# Mutating a nanobody against Thermotoga maritima glucokinase

The target was glucokinase (glk) from Thermotoga maritima.

Target sequence: MPKLKLIGVDLGGTTFSVGLVSEDGKILKKVTRDTLVENGKEDVIRRIAETILEVSDGEEAPYVGIGSPGSIDRENGIVRFSPNFPDWHNVPLTDELAKRTGKKVFLENDANAFVLGEKWFGAGRGHDHIVALTLGTGIGGGVVTHGYLLTGRDGIGAELGHVVVEPNGPMCNCGTRGCLEAVASATAIRRFLREGYKKYHSSLVYKLAGSPEKADAKHLFDAARQGDRFALMIRDRVVDALARAVAGYIHIFNPEIVIIGGGISRAGEILFGPLREKVVDYIMPSFVGTYEVVASPLVEDAGILGAASIIKERIGG

Starting nanobody, numbered sequentially along the chain: EVQLVESGGGLVQPGGSLRLSCAASSWVFRWYDMYWVRQAPGKGLEWVSHISLDSNYTEYPDSVKGRFTISRDNAKNTLYLQMNSLRPEDTAVYYCARDEYDEETGLYTFDVRGQGTLVTVSS

Structure prediction before any mutation:
Amino acid sequence: MPKLKLIGVDLGGTTFSVGLVSEDGKILKKVTRDTLVENGKEDVIRRIAETILEVSDGEEAPYVGIGSPGSIDRENGIVRFSPNFPDWHNVPLTDELAKRTGKKVFLENDANAFVLGEKWFGAGRGHDHIVALTLGTGIGGGVVTHGYLLTGRDGIGAELGHVVVEPNGPMCNCGTRGCLEAVASATAIRRFLREGYKKYHSSLVYKLAGSPEKADAKHLFDAARQGDRFALMIRDRVVDALARAVAGYIHIFNPEIVIIGGGISRAGEILFGPLREKVVDYIMPSFVGTYEVVASPLVEDAGILGAASIIKERIGG
Amino acid sequence: EVQLVESGGGLVQPGGSLRLSCAASSWVFRWYDMYWVRQAPGKGLEWVSHISLDSNYTEYPDSVKGRFTISRDNAKNTLYLQMNSLRPEDTAVYYCARDEYDEETGLYTFDVRGQGTLVTVSS
């Protein structure tokens, strides 16, 4: 095929971004807009289409990939529902955008788009067996097995953030207790820091943050690097939760690589060192040495690159 | 469900000692602060002691300070209360409770607790 440019749309509840991406994963042009969900779905779709046309003006880019939060029907390009878009019920997003842009549009869930971005442009390149997690406000996950995205019977498989790692532990927004997301997400960390203030107010975390209300994962890991005892206790809980989950994924999927992205992964070795050690405590001996655990190399552009990678996955590259 | 099983209660004379134990299961004990609370006949729950998850912080109300000692063994998932110089007013059902924080009230609750163990201090 000729060298085509790819269009990636990272659709979020607050902002959306559209990027023009080279075949090898370089962002050539990027436009970010407020989503303005309150204006209604017709306005959001129109503004996405206008931005697609703006980004691709003068370029040979016939394909668009969209990563969207929520439940999707990828075969028909429908957003079934999303907590980020309360008024969206069975929205034929790809057809609506195709009409307005004249382009062929592909849809995937945002967490699945993340693992595809890693497969095509990130640390997953050259691997057929990949597990990926994104550690942000929530925890999203995706799996590639035998070179293909794992979607499950109904297209909703690989909800890796909702494996139970602390029986009867913290309440998760999904309605259960002790999910990985309820312990290791940015939201979970903020909750632990708010809860801990009365007892641990002398912790460096609160000095760095200025108040318990502003304390977050960045302050936690900065304090942990300086040896703050309370920060290290929370870090250890997060590490244990991640290690239990990752051990489960290793046993189930036998991956070549486990890739961890999202804002928390920027913590570096204060997180990843203990994590790699702790995973060994939870796996069968036959799995030792069969995998790597790495931080995602895809930084602020991971959403656009993930979305663009949908095109490569659907049309073979 | 959360499992907390208290033991070690019994009848003891004033000035005597008892050691209570609490076995935790079905949850990850080492990540939670723990409490002992008690309920005397006809009275509400009274907080008796508190220990942090790493044992570096303990706290007691004046009514038991100096006589009671809370401790924990995270490897054995067990919480302890050593009660010395017992008095008749220490007679109560003693419960171990997992740290539960209500963000709306800003208060700790003792709703996650075991069935209790009875301590009777009398001649």
């Amino acid at each position: 095929m000729p060298k085509l440019k790819l269009i990636g749309v990272d659709l979020g509840g607050t902002t959306f971004s559209v990027g023009l991406v080279s075949e090898d994963g370089k962002i050539l042009k990027k436009v970010t807009r407020d989503t303005l969900v309150e204006n209604g779905k017709e306005d959001v779709i129109r503004r996405i289409a206008e931005t697609i046309l703006e980004v691709s003006d003068g370029e040979e880019a016939p394909y668009v990939g969209i990563g969207s939060p929520g439940s999707i029907d990828r075969e028909n390009g429908i957003v079934r529902f999303s907590p980020n878009f309360p008024d969206w019920h069975n929205v034929p997003l790809t057809d609506e955008l195709a009409k307005r842009t004249g382009k062929k549009v592909f849809l995937e869930n945002d967490a699945n788009a993340f693992v595809l971005g890693e497969k095509w442009f990130g640390a997953g390149r050259g691997h057929d067996h990949i597990v990926a997690l994104t550690l942000g406000t929530g925890i999203g996950g995706g799996v590639v097995t035998h070179g293909y995205l794992l979607t499950g019977r109904d297209g909703i498989g690989a909800e890796l953030g909702h494996v139970v790692v602390e029986p009867n532990g913290p309440m998760c927004n999904c309605g259960t207790r002790g999910c990985l997301e309820a312990v290791a997400s940015a939201t979970a960390i903020r909750r632990f820091l708010r809860e801990g203030y009365k007892k641990y107010h002398s912790s460096l975390v609160y000095k760095l943050a200025g108040s318990p209300e502003k304390a977050d994962a960045k302050h936690l890991f900065d304090a942990a690097r300086q040896g703050d005892r309370f920060a290290l206790m929370i870090r250890d809980r997060v590490v244990d939760a991640l290690a239990r989950a990752v051990a489960g994924y290793i046993h189930i999927f036998n991956p070549e690589i486990v890739i961890i992205g999202g804002g928390i992964s920027r913590a570096g070795e204060i997180l990843f060192g203990p994590l790699r050690e702790k995973v060994v405590d939870y796996i069968m001996p036959s799995f030792v040495g069969t995998y790597e655990v790495v931080a995602s190399p895809l930084v602020e552009d991971a959403g656009i690159l993930g979305a663009a990678s949908i095109i490569k996955e659907r049309i073979g590259g | 469900e959360v499992q907390l099983v208290e033991s070690g209660g019994g009848l003891v004379q004033p000035g005597g000692s008892l050691r209570l134990s609490c076995a935790a299961s079905s949850w990850v004990f080492r990540w939670y602060d723990m409490y002992w609370v008690r309920q005397a006949p006809g009275k509400g729950l009274e907080w008796v002691s508190h220990i942090s998850l790493d044992s570096n912080y303990t706290e007691y109300p004046d009514s038991v300070k100096g006589r009671f000692t809370i401790s924990r063994d995270n490897a054995k998932n067990t919480l302890y209360l050593q009660m010395n110089s017992l008095r008749p007013e220490d007679t109560a059902v003693y419960y171990c409770a997992r740290d539960e924080y209500d963000e709306e009230t800003g208060l700790y609750t003792f709703d996650v607790r075991g069935q209790g163990t009875l301590v009777t201090v009398s001649s």

Every structure here, and every gain, loss or lack of change in binding, is a computational estimate rather than a measurement.

## Round 1: W27V

W27V replaced the binder's CDR1 residue Trp27, which only grazed Pro167 and Asn168 in a target loop. With the mutation applied, predicted binding went down sharply, and the starting design remained the parent sequence.

The variant could not be placed reliably on the target. Such light contacts did not explain so large a loss, but a big aromatic ring may have supported the shape of CDR1 in a way that a small, branched valine could not.

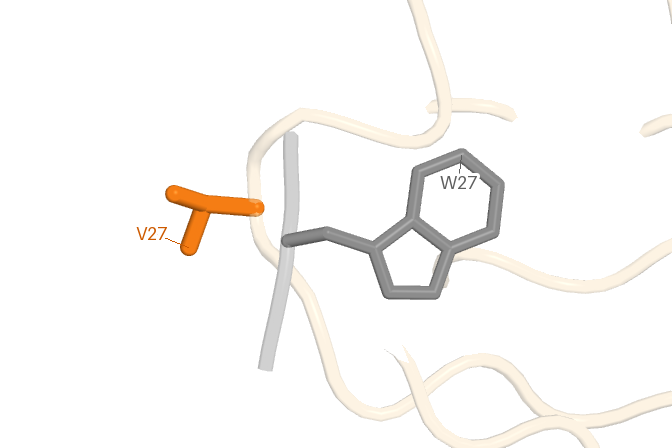
W27V in close-up, with the old side chain gray and the new one orange; target residues are blue where drawn, though none appears here. Only one of the repeated predictions is pictured each time, with dashes for its possible hydrogen bonds; only those that persist from model to model count as bonds in the text.

## Round 2: W27F and L107E

W27F changed the same tryptophan beside target Pro167 and Asn168, while L107E replaced a CDR3 leucine with no lasting target contact. Our calculations indicated that the pair favored complex formation, and this variant became the parent sequence.

Phe27 brushed the same two residues, and Glu107 had no consistent partner. Nearby, binder Glu103 gained a salt bridge to target Arg194, and binder Gly106 a backbone hydrogen bond to target Lys198. A more acidic CDR3 plausibly suited this basic helix while phenylalanine preserved the ring at 27, but neither mutation was tested alone.

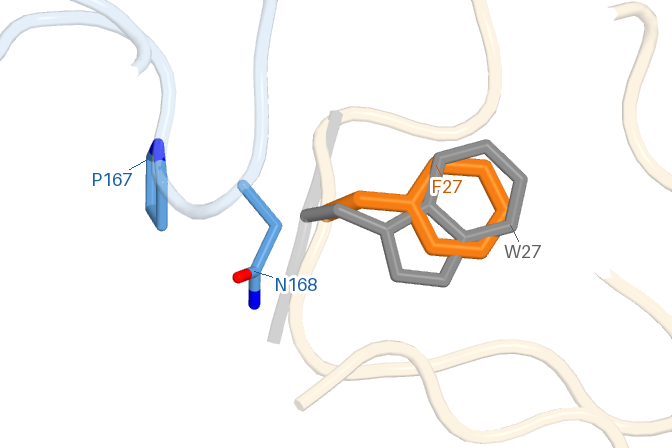
W27F beside target Pro167 and Asn168.

## Round 3: F27W and R30L

F27W restored tryptophan where Phe27 had skimmed target Pro167 and Asn168. R30L removed a CDR1 arginine that formed a salt bridge with target Asp240 and lay near the similarly charged Arg244. Basically, the two pushed predicted binding far downward, and neither was kept.

No dependable bound structure emerged. Since the starting design had accommodated Trp27, suspicion fell on replacing a charged arginine with a hydrophobic leucine, although this round could not separate the effects.

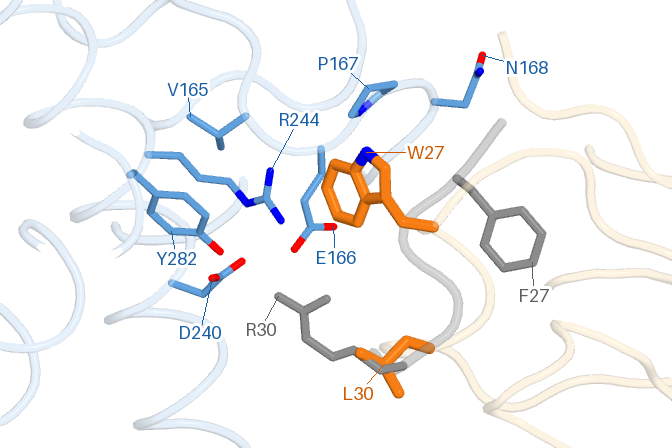
F27W and R30L with target Val165, Glu166, Pro167, Asn168, Asp240, Arg244 and Tyr282.

## Round 4: F27W and R98Q

F27W, at the edge of the same target loop, came this time with R98Q in CDR3. Binder Arg98 had hydrogen-bonded to the backbone of target Asn168 while sitting near target Arg177. The combination appeared highly detrimental to modelled binding, so the parent sequence stood.

The variant's position on the target was uncertain. Glutamine should have eased repulsion from Arg177, but perhaps it could not reach the loop backbone. A cost from F27W was also possible.

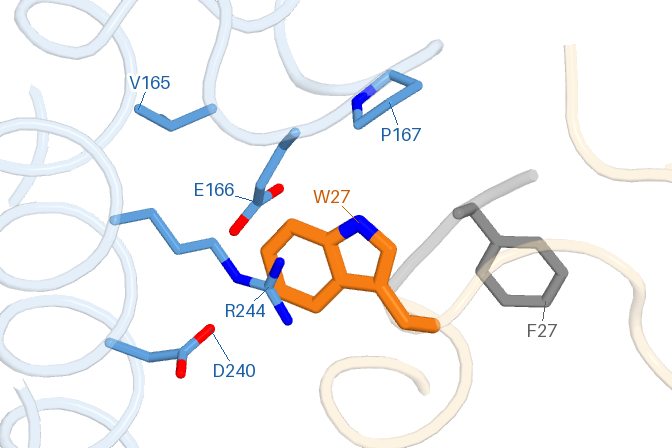
F27W with target Val165, Glu166, Pro167, Asp240 and Arg244.

## Round 5: D33V

D33V replaced CDR1 Asp33, which made a salt bridge to target Lys199 and a hydrogen bond to target Tyr200. Once valine was in place, computed binding fell steeply, and the mutation was dropped.

The prediction gave no trustworthy complex. Valine can make neither interaction, so the likely cause was the loss of a polar anchor on this helix.

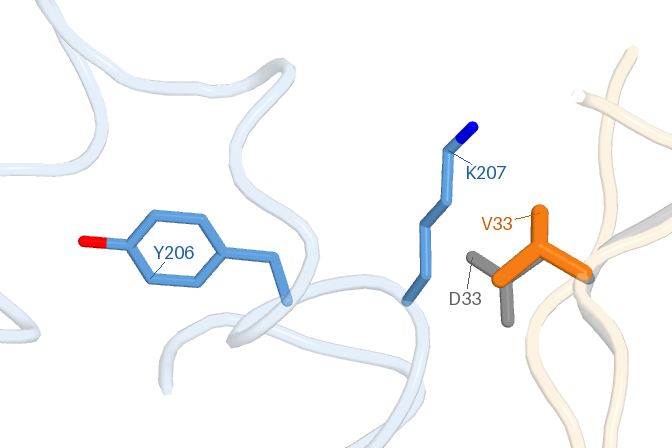
D33V with target Tyr206 and Lys207, the old binder superimposed on the new model.

## Round 6: F27W and R30T

F27W again altered the light contact with target Pro167 and Asn168, and R30T replaced the arginine paired with target Asp240. Our calculations indicated that these mutations strongly disfavored complex formation, leaving the parent sequence unchanged.

There was no reliable interface to inspect. Polar threonine fared much as leucine had, suggesting that arginine's length or charge mattered, though both variants also carried F27W.

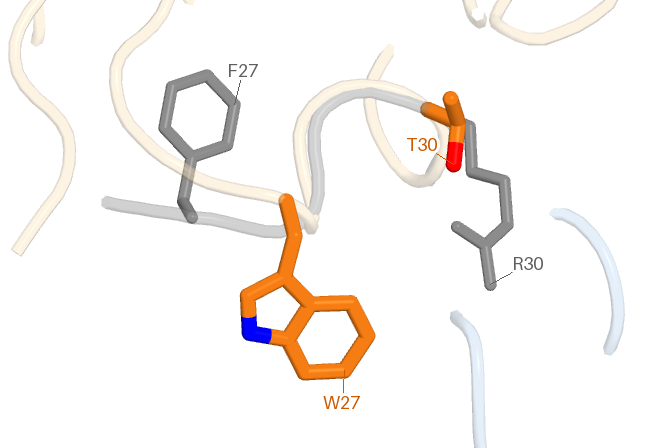
R30T and F27W, the old binder superimposed on the new model.

## Round 7: V28L

V28L lengthened CDR1 Val28, which rested against target Glu166. In short, it pushed predicted binding upward, and Leu28 joined the parent sequence.

Leucine touched both Glu166 and Pro167, and binder Trp31 gained a backbone hydrogen bond to target Arg237. The extra reach probably improved the fit against the loop. Meanwhile, binder Arg30 lost both its salt bridge to target Asp240 and its proximity to Arg244, so that bridge seemed dispensable.

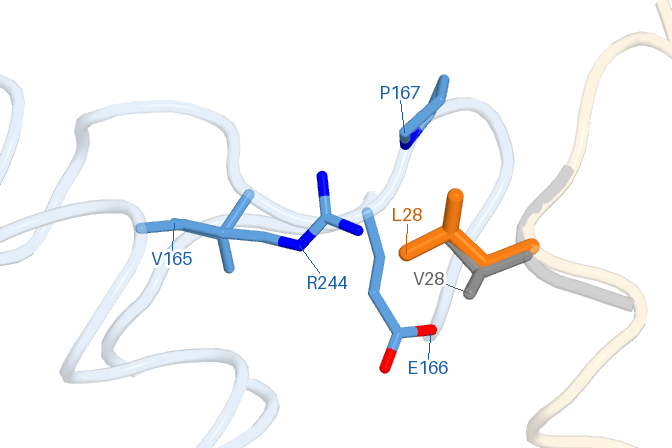
V28L among target Val165, Glu166, Pro167 and Arg244.

## Round 8: H50Q and S52F

H50Q and S52F changed CDR2, where His50 lay against target Lys199 and Ser52 against target Tyr200. The pair appeared detrimental to predicted binding and was not carried forward.

Gln50 hardly reached Lys199, whereas Phe52 contacted both target residues. In CDR1, Trp31 lost hydrogen bonds to target Arg237 and Asp240, and Tyr32 lost one to target Glu166. Binder Arg30 regained its Asp240 bridge but approached the target's positive Arg244 and Lys278. The bulky phenylalanine may have shifted the binder, although H50Q could have contributed.

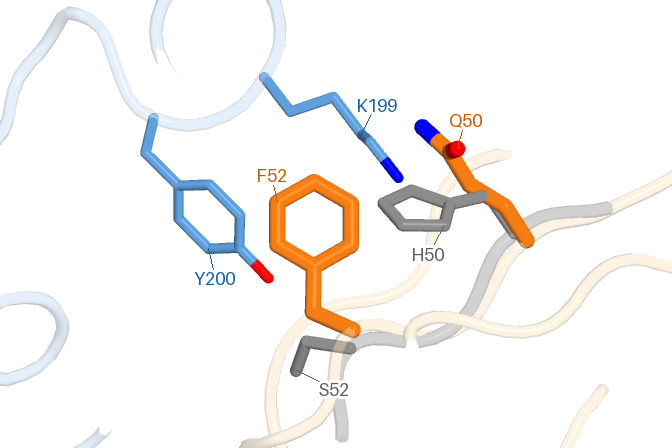
S52F and H50Q beside target Lys199 and Tyr200.

## Round 9: S26Q

S26Q replaced CDR1 Ser26, which had a backbone hydrogen bond with target Asn168. With glutamine there, predicted binding stayed essentially flat, and the parent sequence kept serine.

The bond survived, presumably because it did not depend on the side chain at 26. Elsewhere, binder Tyr108 gained contact with target Glu195, while binder Trp31 lost its hydrogen bond to target Asp240 and binder Asp54 its contact with target Met233. These shifts may have cancelled out.

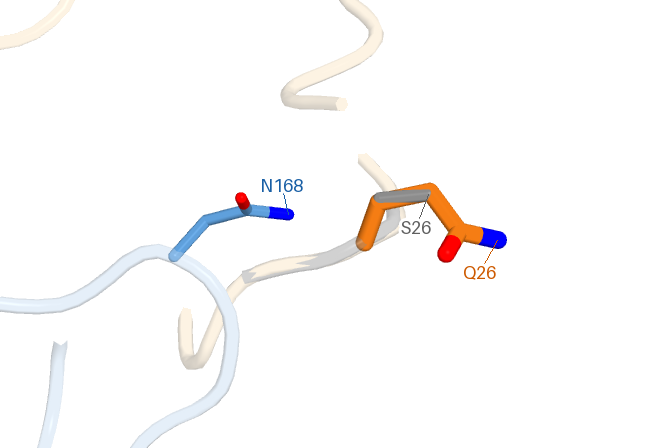
S26Q next to target Asn168.

## Round 10: D33W and H50M

D33W removed the binder aspartate linked to target Lys199 and Tyr200, and H50M replaced the histidine lying against that lysine. By our calculations, the pair heavily disfavored complex formation, and it was discarded.

No convincing binding mode was found. Two largely nonpolar side chains were probably poor company for lysine's charge. The result echoed D33V, though methionine's share was unknown.

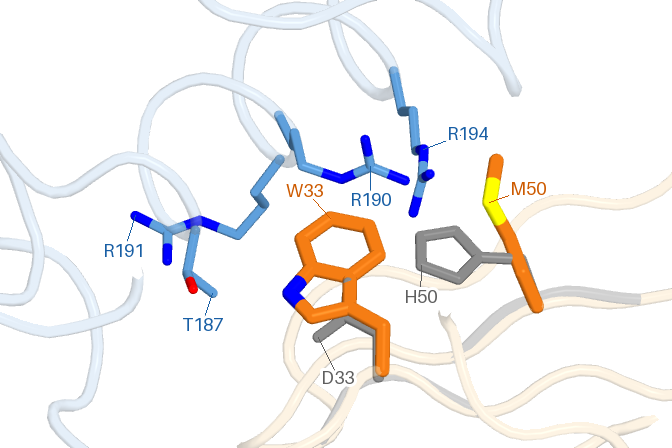
D33W and H50M with target Thr187, Arg190, Arg191 and Arg194, the old binder superimposed on the new model.

## Round 11: H50E and N56G

H50E changed the histidine touching target Lys199, and N56G removed a CDR2 side chain that leaned on target Arg229. Basically, they nudged predicted binding slightly upward, and both entered the parent sequence.

Glu50 formed a salt bridge with Lys199, and binder Tyr35 recovered a hydrogen bond to the same lysine. Gly56 kept only a faint contact with Arg229. Better charge pairing was a plausible explanation, but the small gain belonged to the two mutations together.

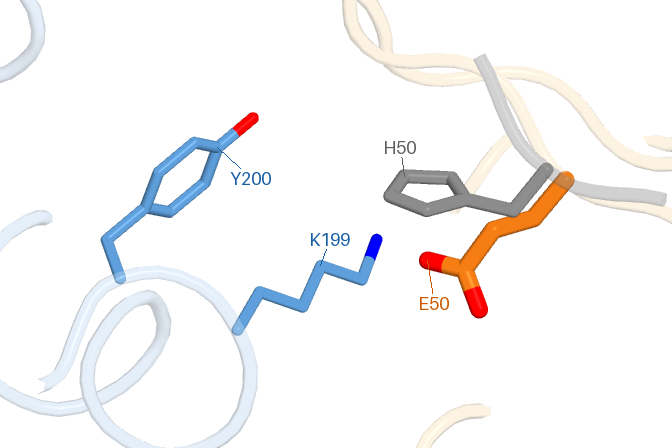
H50E beside target Lys199 and Tyr200.

## Round 12: G106D and Y108Q

G106D and Y108Q both altered CDR3. Gly106 had a backbone hydrogen bond to target Lys198, while Tyr108 hydrogen-bonded to the backbone of target Glu195 and lay along Lys198 and Lys199. The pair appeared inconsequential for computed binding and was not adopted.

Both hydrogen bonds persisted, Asp106 added a salt bridge to target Arg194, and binder Asp33 and Tyr57 settled against Lys199. However, Gln108 lacked tyrosine's packing, and binder Glu50 and Glu107 lost their respective salt bridges to Lys199 and Lys198. Gains and losses seemingly balanced.

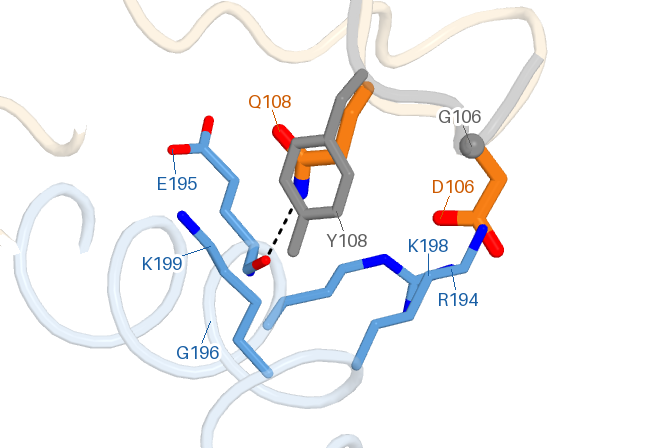
Y108Q and G106D with target Arg194, Glu195, Gly196, Lys198 and Lys199.

## Round 13: R30E

R30E reversed the charge of binder Arg30, whose only notable target neighbor by then was the positive Lys278. When the mutation was applied, predicted binding dropped drastically, so arginine stayed.

The complex could not be modelled with confidence, and the parent sequence's contacts did not explain the loss, since glutamate should have suited Lys278. Perhaps it was repelled by target Asp240, or arginine helped organize CDR1. Unlike the leucine and threonine variants, this one isolated position 30.

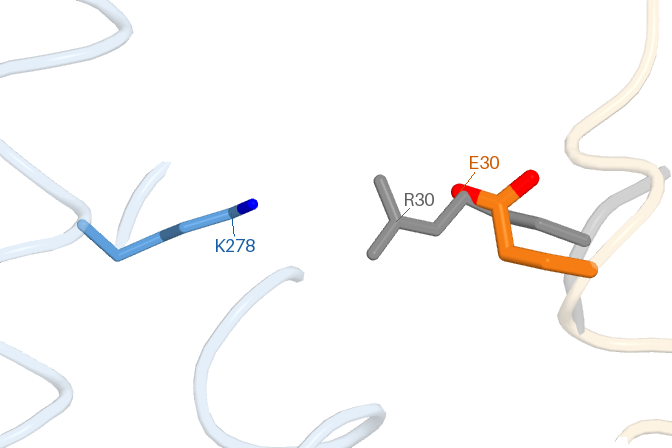
R30E with target Lys278.

## Round 14: L28I and D33F

L28I reshaped the binder leucine now nestled against target Glu166, Pro167 and Arg244. D33F replaced the aspartate bonded to target Lys199 and Tyr200. Together they appeared severely detrimental to predicted binding, and the parent sequence was retained.

No reliable bound arrangement resulted. Isoleucine's effect could not be separated, but every variant with a hydrophobic residue at 33 had fared badly, pointing to the missing carboxylate.

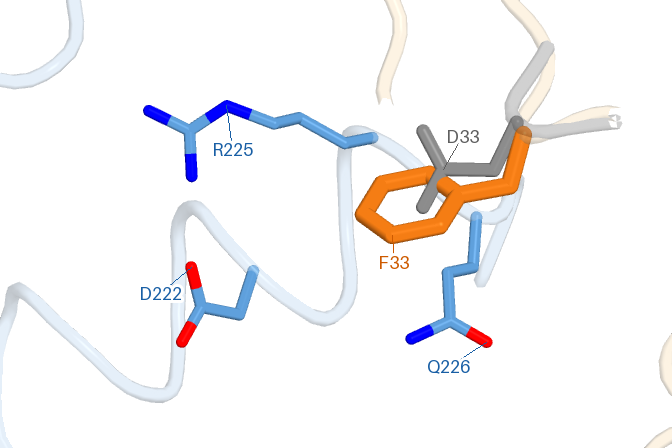
D33F with target Asp222, Arg225 and Gln226, the old binder superimposed on the new model.

## What this target wants from a binder

The best design was the round 11 variant, carrying W27F, V28L, H50E, N56G and L107E. It ranked far above the start in predicted binding, with a confidently modelled interface.

Final sequence: EVQLVESGGGLVQPGGSLRLSCAASSFLFRWYDMYWVRQAPGKGLEWVSEISLDSGYTEYPDSVKGRFTISRDNAKNTLYLQMNSLRPEDTAVYYCARDEYDEETGEYTFDVRGQGTLVTVSS

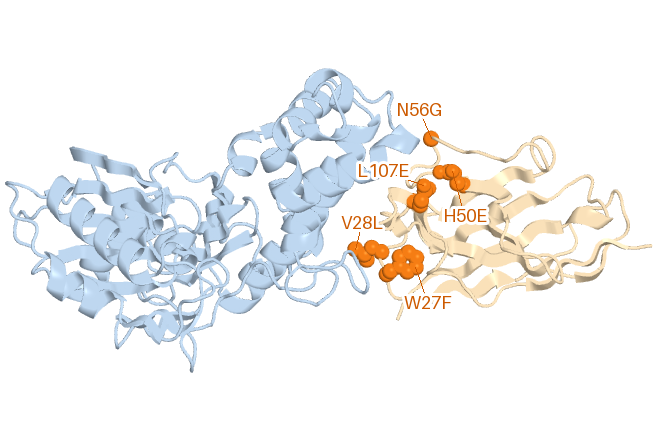
The whole final complex, with the target pale blue, the binder pale orange and side chains that differ from the start as orange spheres.

The predictions favored acidic side chains facing the target's basic helix. Target Lys199 was the hub, met by binder Asp33, Glu50 and Asp99 and by a hydrogen bond from Tyr35. Binder Glu103 and Glu107 paired with target Arg194 and Lys198, and binder Asp54 with target Arg229 farther along the chain.

At the target loop from Glu166 to Asn168, they favored leucine over valine at binder position 28 and an aromatic ring at 27. The best design also kept binder Arg98 bonded to that loop, Tyr32 bridging target Glu166 and Arg237, and Trp31 against target Asp236, Arg237 and Asp240.

The predictions argued against hydrophobic residues at binder position 33, valine at 27 and glutamate in place of Arg30. Less certainly, because the mutations came in pairs, they also disfavored other replacements of Arg30, glutamine at 98 and bulk at 52. Positions 27 and 30 were sensitive despite hardly engaging the target, so sparse contacts did not make a residue safe to change.